The target was the DUF1659 domain-containing protein from Gemella.

Target sequence: MKILKKVLHLNYNEPKGEKRVVKSYNFEVAPTAEDTALKEVGEELKKLIAKNIEDIVTSTKESL

Starting nanobody, numbered sequentially along the chain: QVQLQESGGGLVQPGGSLRLSCAASGFTSDYYVMSWVRQAPGEGREWVSFIWWYGDSTYYADSVKGRFTIARDNVKNTLYLLMDSLKSDDTAVYYCAKIARDSSGRYRTYWGQGTQVTVSS

Every structure and binding effect described here was predicted by computation, not measured.

## Round 1: Y31I and I99K

Binder Y31, in CDR1, had no steady target contact, while I99, in CDR3, lay against V41, E44 and L45 of a target helix. Replacing them with isoleucine and lysine was computed to be unfavorable, so the starting design remained the parent sequence.

I31 reached target A33, but K99 kept only E44, and the backbones of binder Y107 and T109 lost their hydrogen bonds to the helix. Lysine probably suited the hydrophobic patch poorly, though its effect was not isolated.

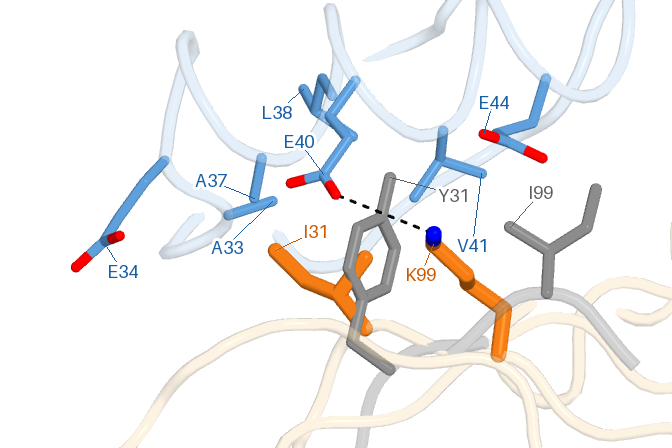
I99K and Y31I near target A33, V41 and E44, with old side chains gray, new ones orange and target residues blue. Throughout, dashed lines are the polar contacts of just the one model drawn; the discussion ignores those that don't recur across predictions.

## Round 2: W52F and I99Y

W52, in the binder's CDR2, spanned target L8, F27, V29, V41 and L45. It became phenylalanine, while the helix-facing I99 became tyrosine. The pair was computed to be unfavorable and was dropped.

F52 retained only target F27 and V29. Y99 hydrogen-bonded to target E40 but left L45, and binder T109 lost its backbone bond to E44. Reduced hydrophobic coverage may have outweighed the new hydrogen bond.

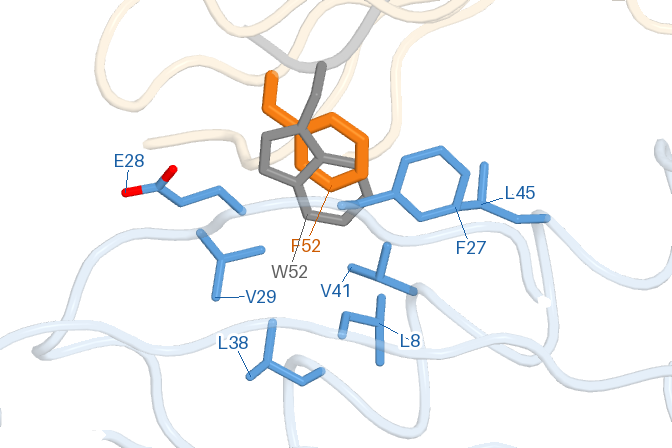
W52F beside target L8, F27, V29, V41 and L45.

## Round 3: Y31G and Y107K

Binder Y31 lacked a steady partner, whereas Y107, in CDR3, rested on target A37, E40 and V41 and bonded to E40 through its backbone. Glycine and lysine here were computed to be unfavorable, leaving the parent sequence unchanged.

G31 gained no contact. K107 formed a salt bridge with target E40 but gave up A37, V41 and the backbone bond. Exposed charge pairs compete with water, so this one may not have repaid the lost packing.

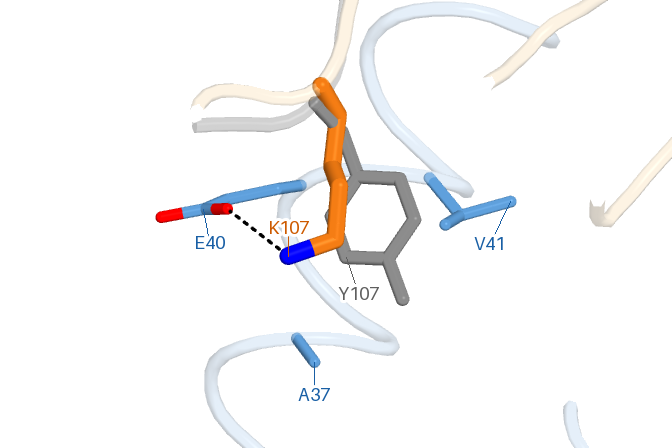
Y107K beside target A37, E40 and V41.

## Round 4: G55P and S103R

Neither G55 in CDR2 nor S103 in CDR3 touched the target consistently. Their replacement with proline and arginine was computed to be favorable, and both entered the parent sequence.

P55 settled against target E28 and V29, while R103 found no steady partner. Binder Y54 gained a backbone-to-backbone hydrogen bond with target A30, and binder Y59 bonded to the backbone of E28, although V33 and Y54 lost some packing. Proline restricts backbone motion and may have steadied CDR2, but a contribution from R103 could not be excluded.

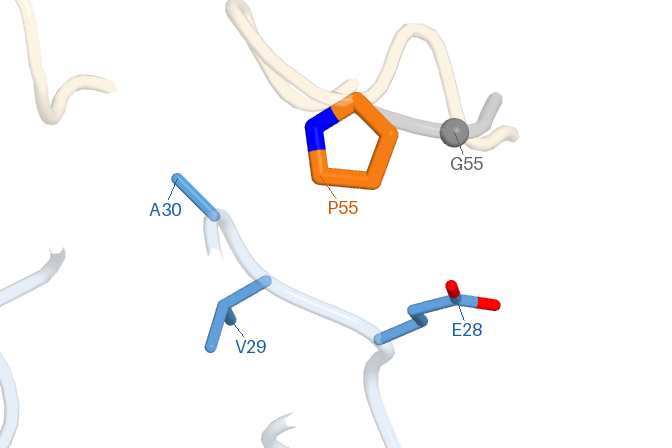
G55P beside target E28, V29 and A30.

## Round 5: Y107L and T109S

Both replacements shortened CDR3 side chains: Y107 covered target A37, E40 and V41, and T109 hydrogen-bonded to E44 through its backbone and side chain. Computed to be strongly unfavorable, the variant was discarded.

L107 touched target E40, V41 and E44 but not A37, and S109 kept only the side-chain bond. Binder R101 gained a salt bridge to target E40, yet the loss of both backbone bonds suggested a loop seated less well on the helix.

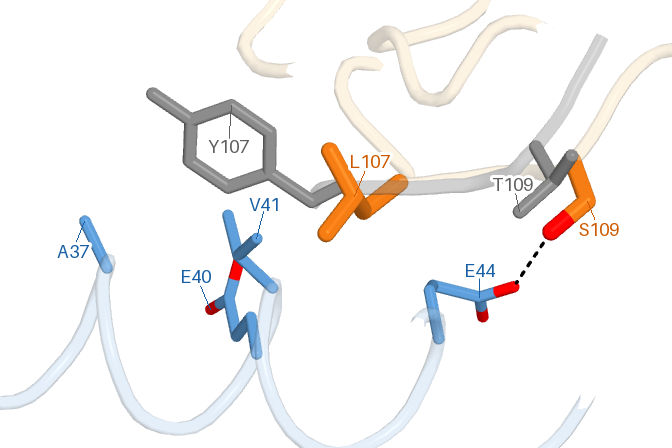
Y107L and T109S beside target A37, E40, V41 and E44.

## Round 6: W52F, W53E, Y107I and R108E

Binder W52 covered the hydrophobic patch around target F27, and Y107 sat on the helix. Their neighbors did little: W53 had no steady contact, and R108 only grazed target E44. Together, the four replacements were computed to be favorable and were carried forward.

F52 held target F27, V29 and L45, and I107 preserved the packing on A37, E40 and V41. Neither new glutamate added contacts, but binder Y32 reached target A37 and binder V33 regained L45. Smaller hydrophobic side chains may have let nearby residues close in. W52F had also appeared in round 2, so no single replacement could take the credit.

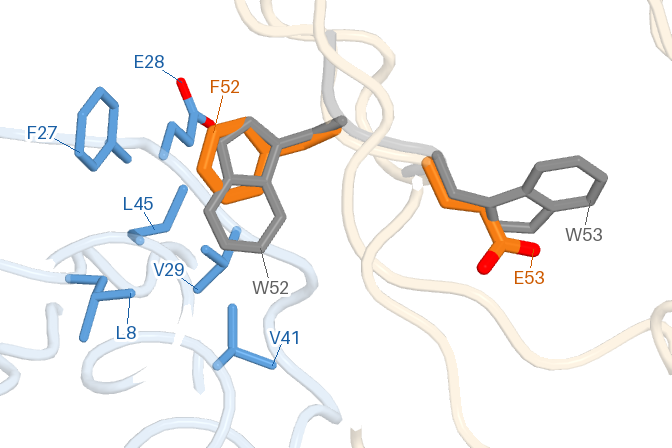
W52F and W53E near target F27, V29 and L45.

## Round 7: F50H and F52L

In CDR2, F50 contacted target F27, L45, L48 and I49, and F52 contacted F27, V29 and L45. Exchanging them for histidine and leucine was computed to be strongly unfavorable, and both phenylalanines stayed.

H50 kept target F27 and L45, and L52 kept only F27. A more polar ring and a smaller side chain probably covered this nonpolar surface too thinly.

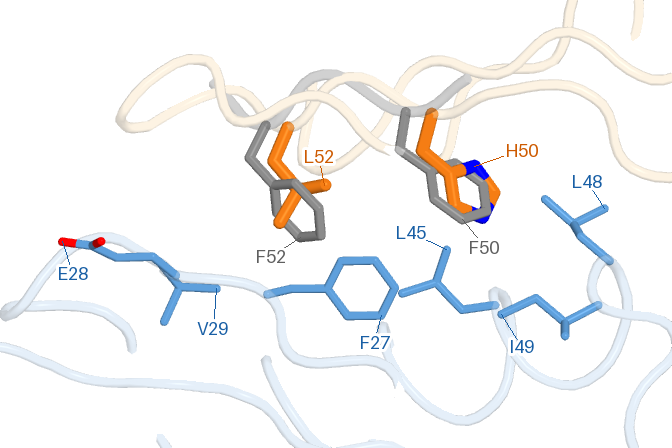
F50H and F52L near target F27, V29, L45, L48 and I49.

## Round 8: Y32S, F52L, S57N and I107K

Binder Y32 and I107 shared target A37 and V41, F52 lay on the F27 patch, and S57 bonded to the backbone of target E28. The combined change was computed to be highly unfavorable and was not kept.

No reliable binding arrangement emerged, so new contacts could not be assigned. Shrinking or charging several packing residues at once was a plausible cause.

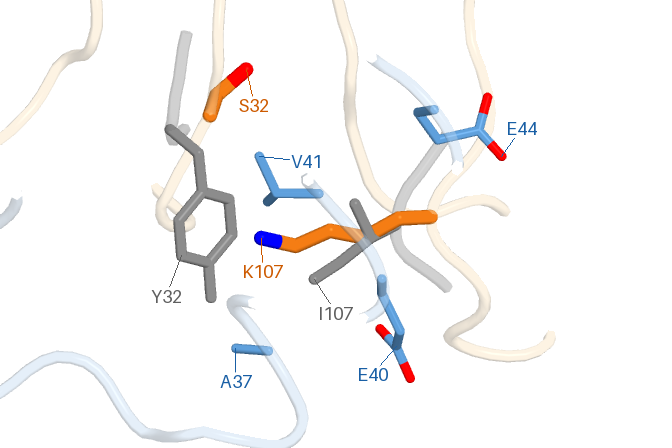
I107K and Y32S with target A37, E40, V41 and E44.

## Round 9: Y32V, Y54N, P55R and T109F

In the parent sequence, Y32 touched target A37 and V41, Y54 and P55 lined the target stretch from E28 to P31, and T109 bonded to E44. This set was computed to be strongly unfavorable and was set aside.

V32 lost steady contact, and N54 lost the backbone bond to target A30. R55 traded packing for a salt bridge with target E28, while F109 traded hydrogen bonds for packing on E44 and L48. The new interactions apparently could not offset losses across all three loops.

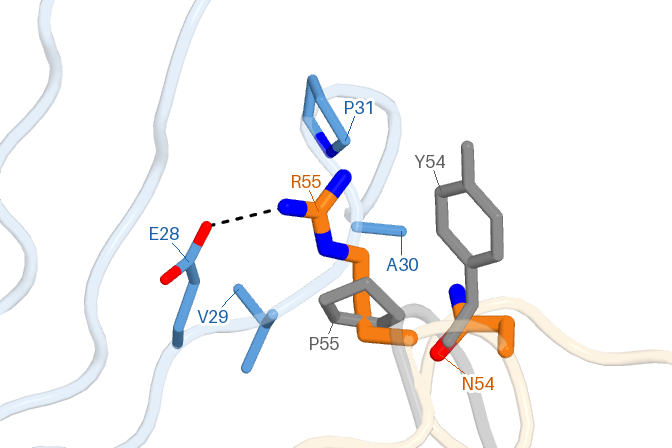
Y54N and P55R beside target E28, V29, A30 and P31.

## Round 10: V33I and Y54R

Binder V33, in CDR1, touched target L45, and Y54 lay against target A30 and P31, with a backbone bond to A30. With isoleucine and arginine in their places, the result was computed to be strongly unfavorable, and the parent sequence stood.

I33 still met target L45, but binder F52 no longer did. R54 merely brushed target V29 and A30, without the backbone bond. The bulkier I33 may have disturbed the seating of CDR2, although this round could not separate the two replacements.

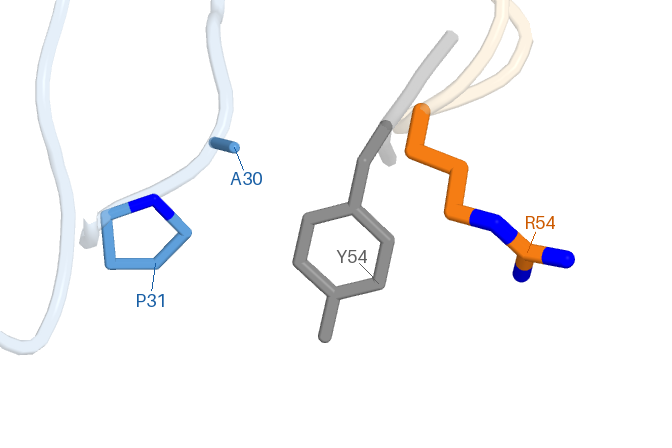
Y54R beside target A30 and P31.

## Round 11: Y54R and T109H

The same replacement of Y54, beside target A30 and P31, now came with histidine in place of T109, the hydrogen-bond partner of target E44. This pairing was computed to be favorable and became the parent sequence.

R54 kept the backbone bond to target A30, and H109 hydrogen-bonded to E44, though not through its backbone. Binder framework residue W47 gained a backbone bond with target L48, and binder R101 formed a salt bridge with E34, while V33 and F50 lost some packing. The added polar contacts may explain the gain. Compared with round 10, this showed how differently one replacement could fare with another partner.

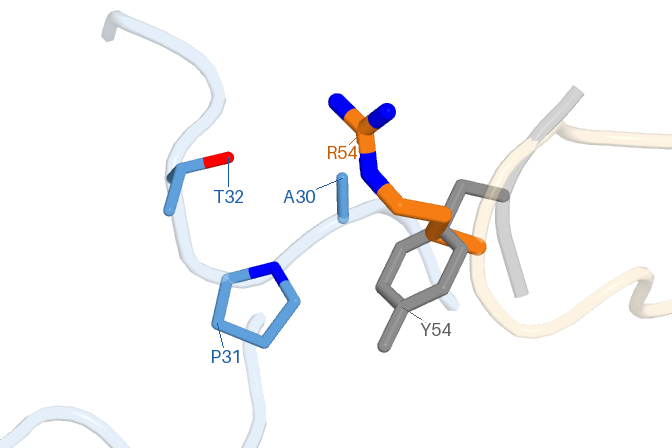
Y54R beside target A30, P31 and T32.

## Round 12: Y32W and R54K

Binder Y32 rested on target A37 and V41, and R54 held A30 through its backbone. A larger ring at 32 with lysine at 54 was computed to be unfavorable, so neither was retained.

W32 added target A33 and L38, K54 preserved the backbone bond, and binder F50 regained target L48. The contacts did not explain the result: touching more of the target did not ensure a better prediction.

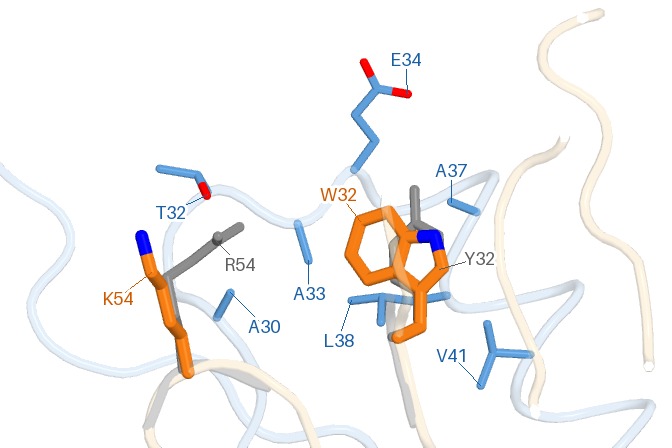
Y32W and R54K near target A30, A33, A37, L38 and V41.

## Round 13: F52K and I99H

Lysine replaced binder F52, which covered target F27, V29 and L45, and histidine replaced I99, which lay on target V41 and E44. The effect was computed to be strongly unfavorable, and the parent sequence was kept.

The variant could not be placed on the target with confidence. Burying charged or polar groups against nonpolar side chains is costly, which likely undermined the center of the interface.

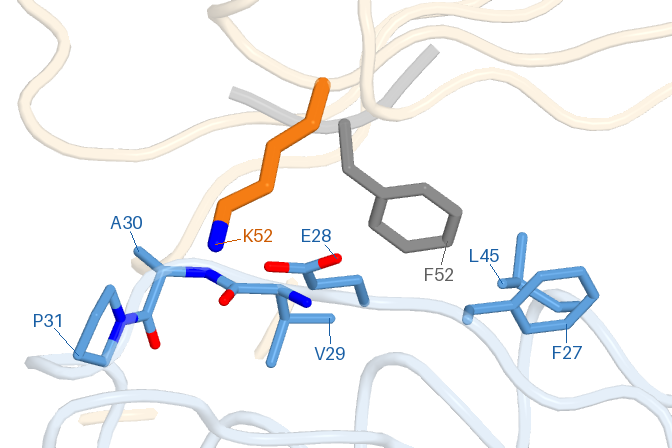
F52K, overlaid on the parent sequence's pose, near target F27, V29 and L45.

## Round 14: R101I and I107E

In CDR3, R101 paired with target E34, and I107 sat against A37 and E40. Their replacements were computed to be highly unfavorable and went no further.

The modelled arrangement was too uncertain to read. Isoleucine could not maintain a salt bridge, and glutamate at 107 would probably repel target E40, so either could have contributed.

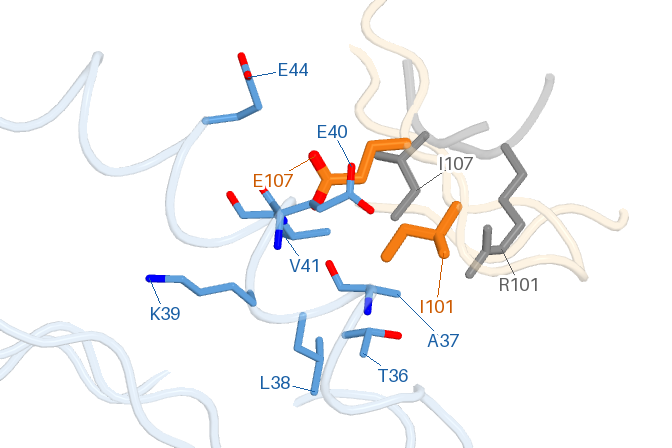
I107E and R101I, overlaid on the parent sequence's pose, near target A37, E40 and V41.

## Round 15: R54Y and I107Y

This round restored two original tyrosines, replacing binder R54, bonded to target A30, and I107, in contact with target A37 and E40. The double reversion was computed to be strongly unfavorable and was not adopted.

Y54 added packing on target A30, and Y107 recovered V41 and the backbone bond to E40. However, binder W47 lost its backbone bond to target L48, and binder R101 lost its salt bridge to E34. Those more distant contacts may have mattered more than the local gains.

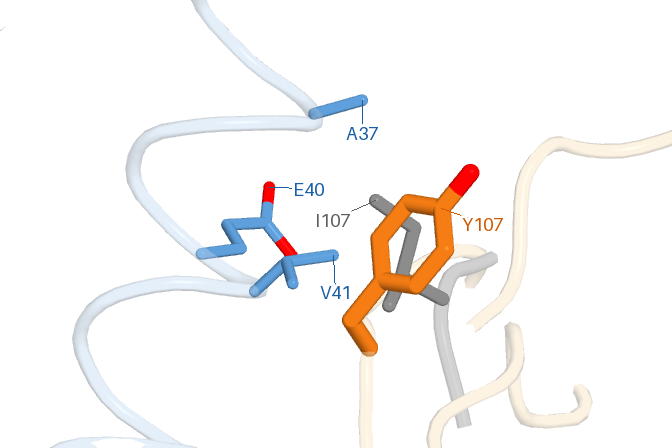
I107Y beside target A37, E40 and V41.

## Round 16: Y32F, F52W, I99K and H109K

Binder Y32, I99 and H109 lined the target helix from A37 to E44, while F52 covered target F27, V29 and L45. Changing all four was computed to be strongly unfavorable, and the parent sequence remained.

No dependable complex was predicted. Tryptophan at 52 had been accommodated earlier, whereas I99K had also featured in the unfavorable round 1, making that lysine a reasonable but unproven suspect.

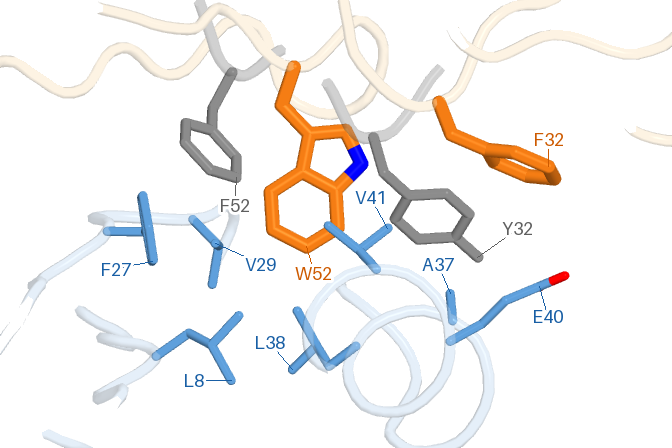
F52W and Y32F with target F27, V29, A37 and V41.

## What the predictions favored

The best design came from round 11 and was computed to be far more favorable than the start. It carried W52F, W53E, Y54R, G55P, S103R, Y107I, R108E and T109H.

Final sequence: QVQLQESGGGLVQPGGSLRLSCAASGFTSDYYVMSWVRQAPGEGREWVSFIFERPDSTYYADSVKGRFTIARDNVKNTLYLLMDSLKSDDTAVYYCAKIARDRSGRIEHYWGQGTQVTVSS

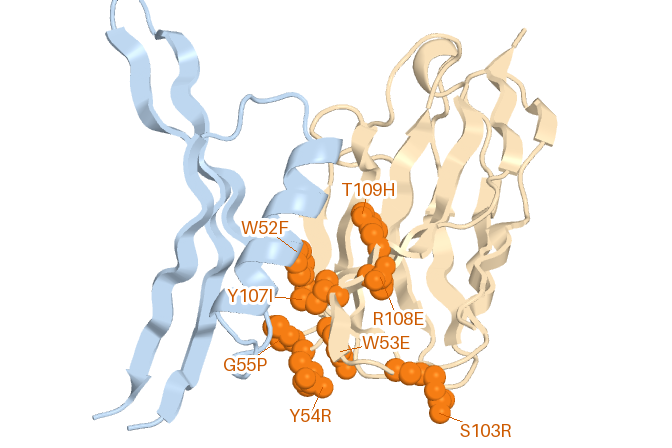
The final complex, with the target pale blue, the binder pale orange and side chains that differ from the start as orange spheres.

The predictions favored a hydrophobic center, with binder F50 and F52 over target F27, V29 and L45, and framework V37, W47 and W111 around target L48. Along the helix, they favored tyrosine at binder position 32 and isoleucines at 99 and 107, covering target A37, E40, V41 and E44.

Around this center, the favored design bonded to the target backbone, with binder S57 and Y59 reaching E28, R54 reaching A30 and W47 reaching L48. Proline suited binder position 55, while R101 and a hydrogen-bonding residue at 109 met the acidic target residues E34 and E44.

The predictions disfavored variants with leucine or lysine at 52, polar or charged residues at 50 or 99, or either charge at 107, and variants that gave up packing for a salt bridge at the same position. Because replacements always came in groups, these preferences applied most securely to the combinations tested.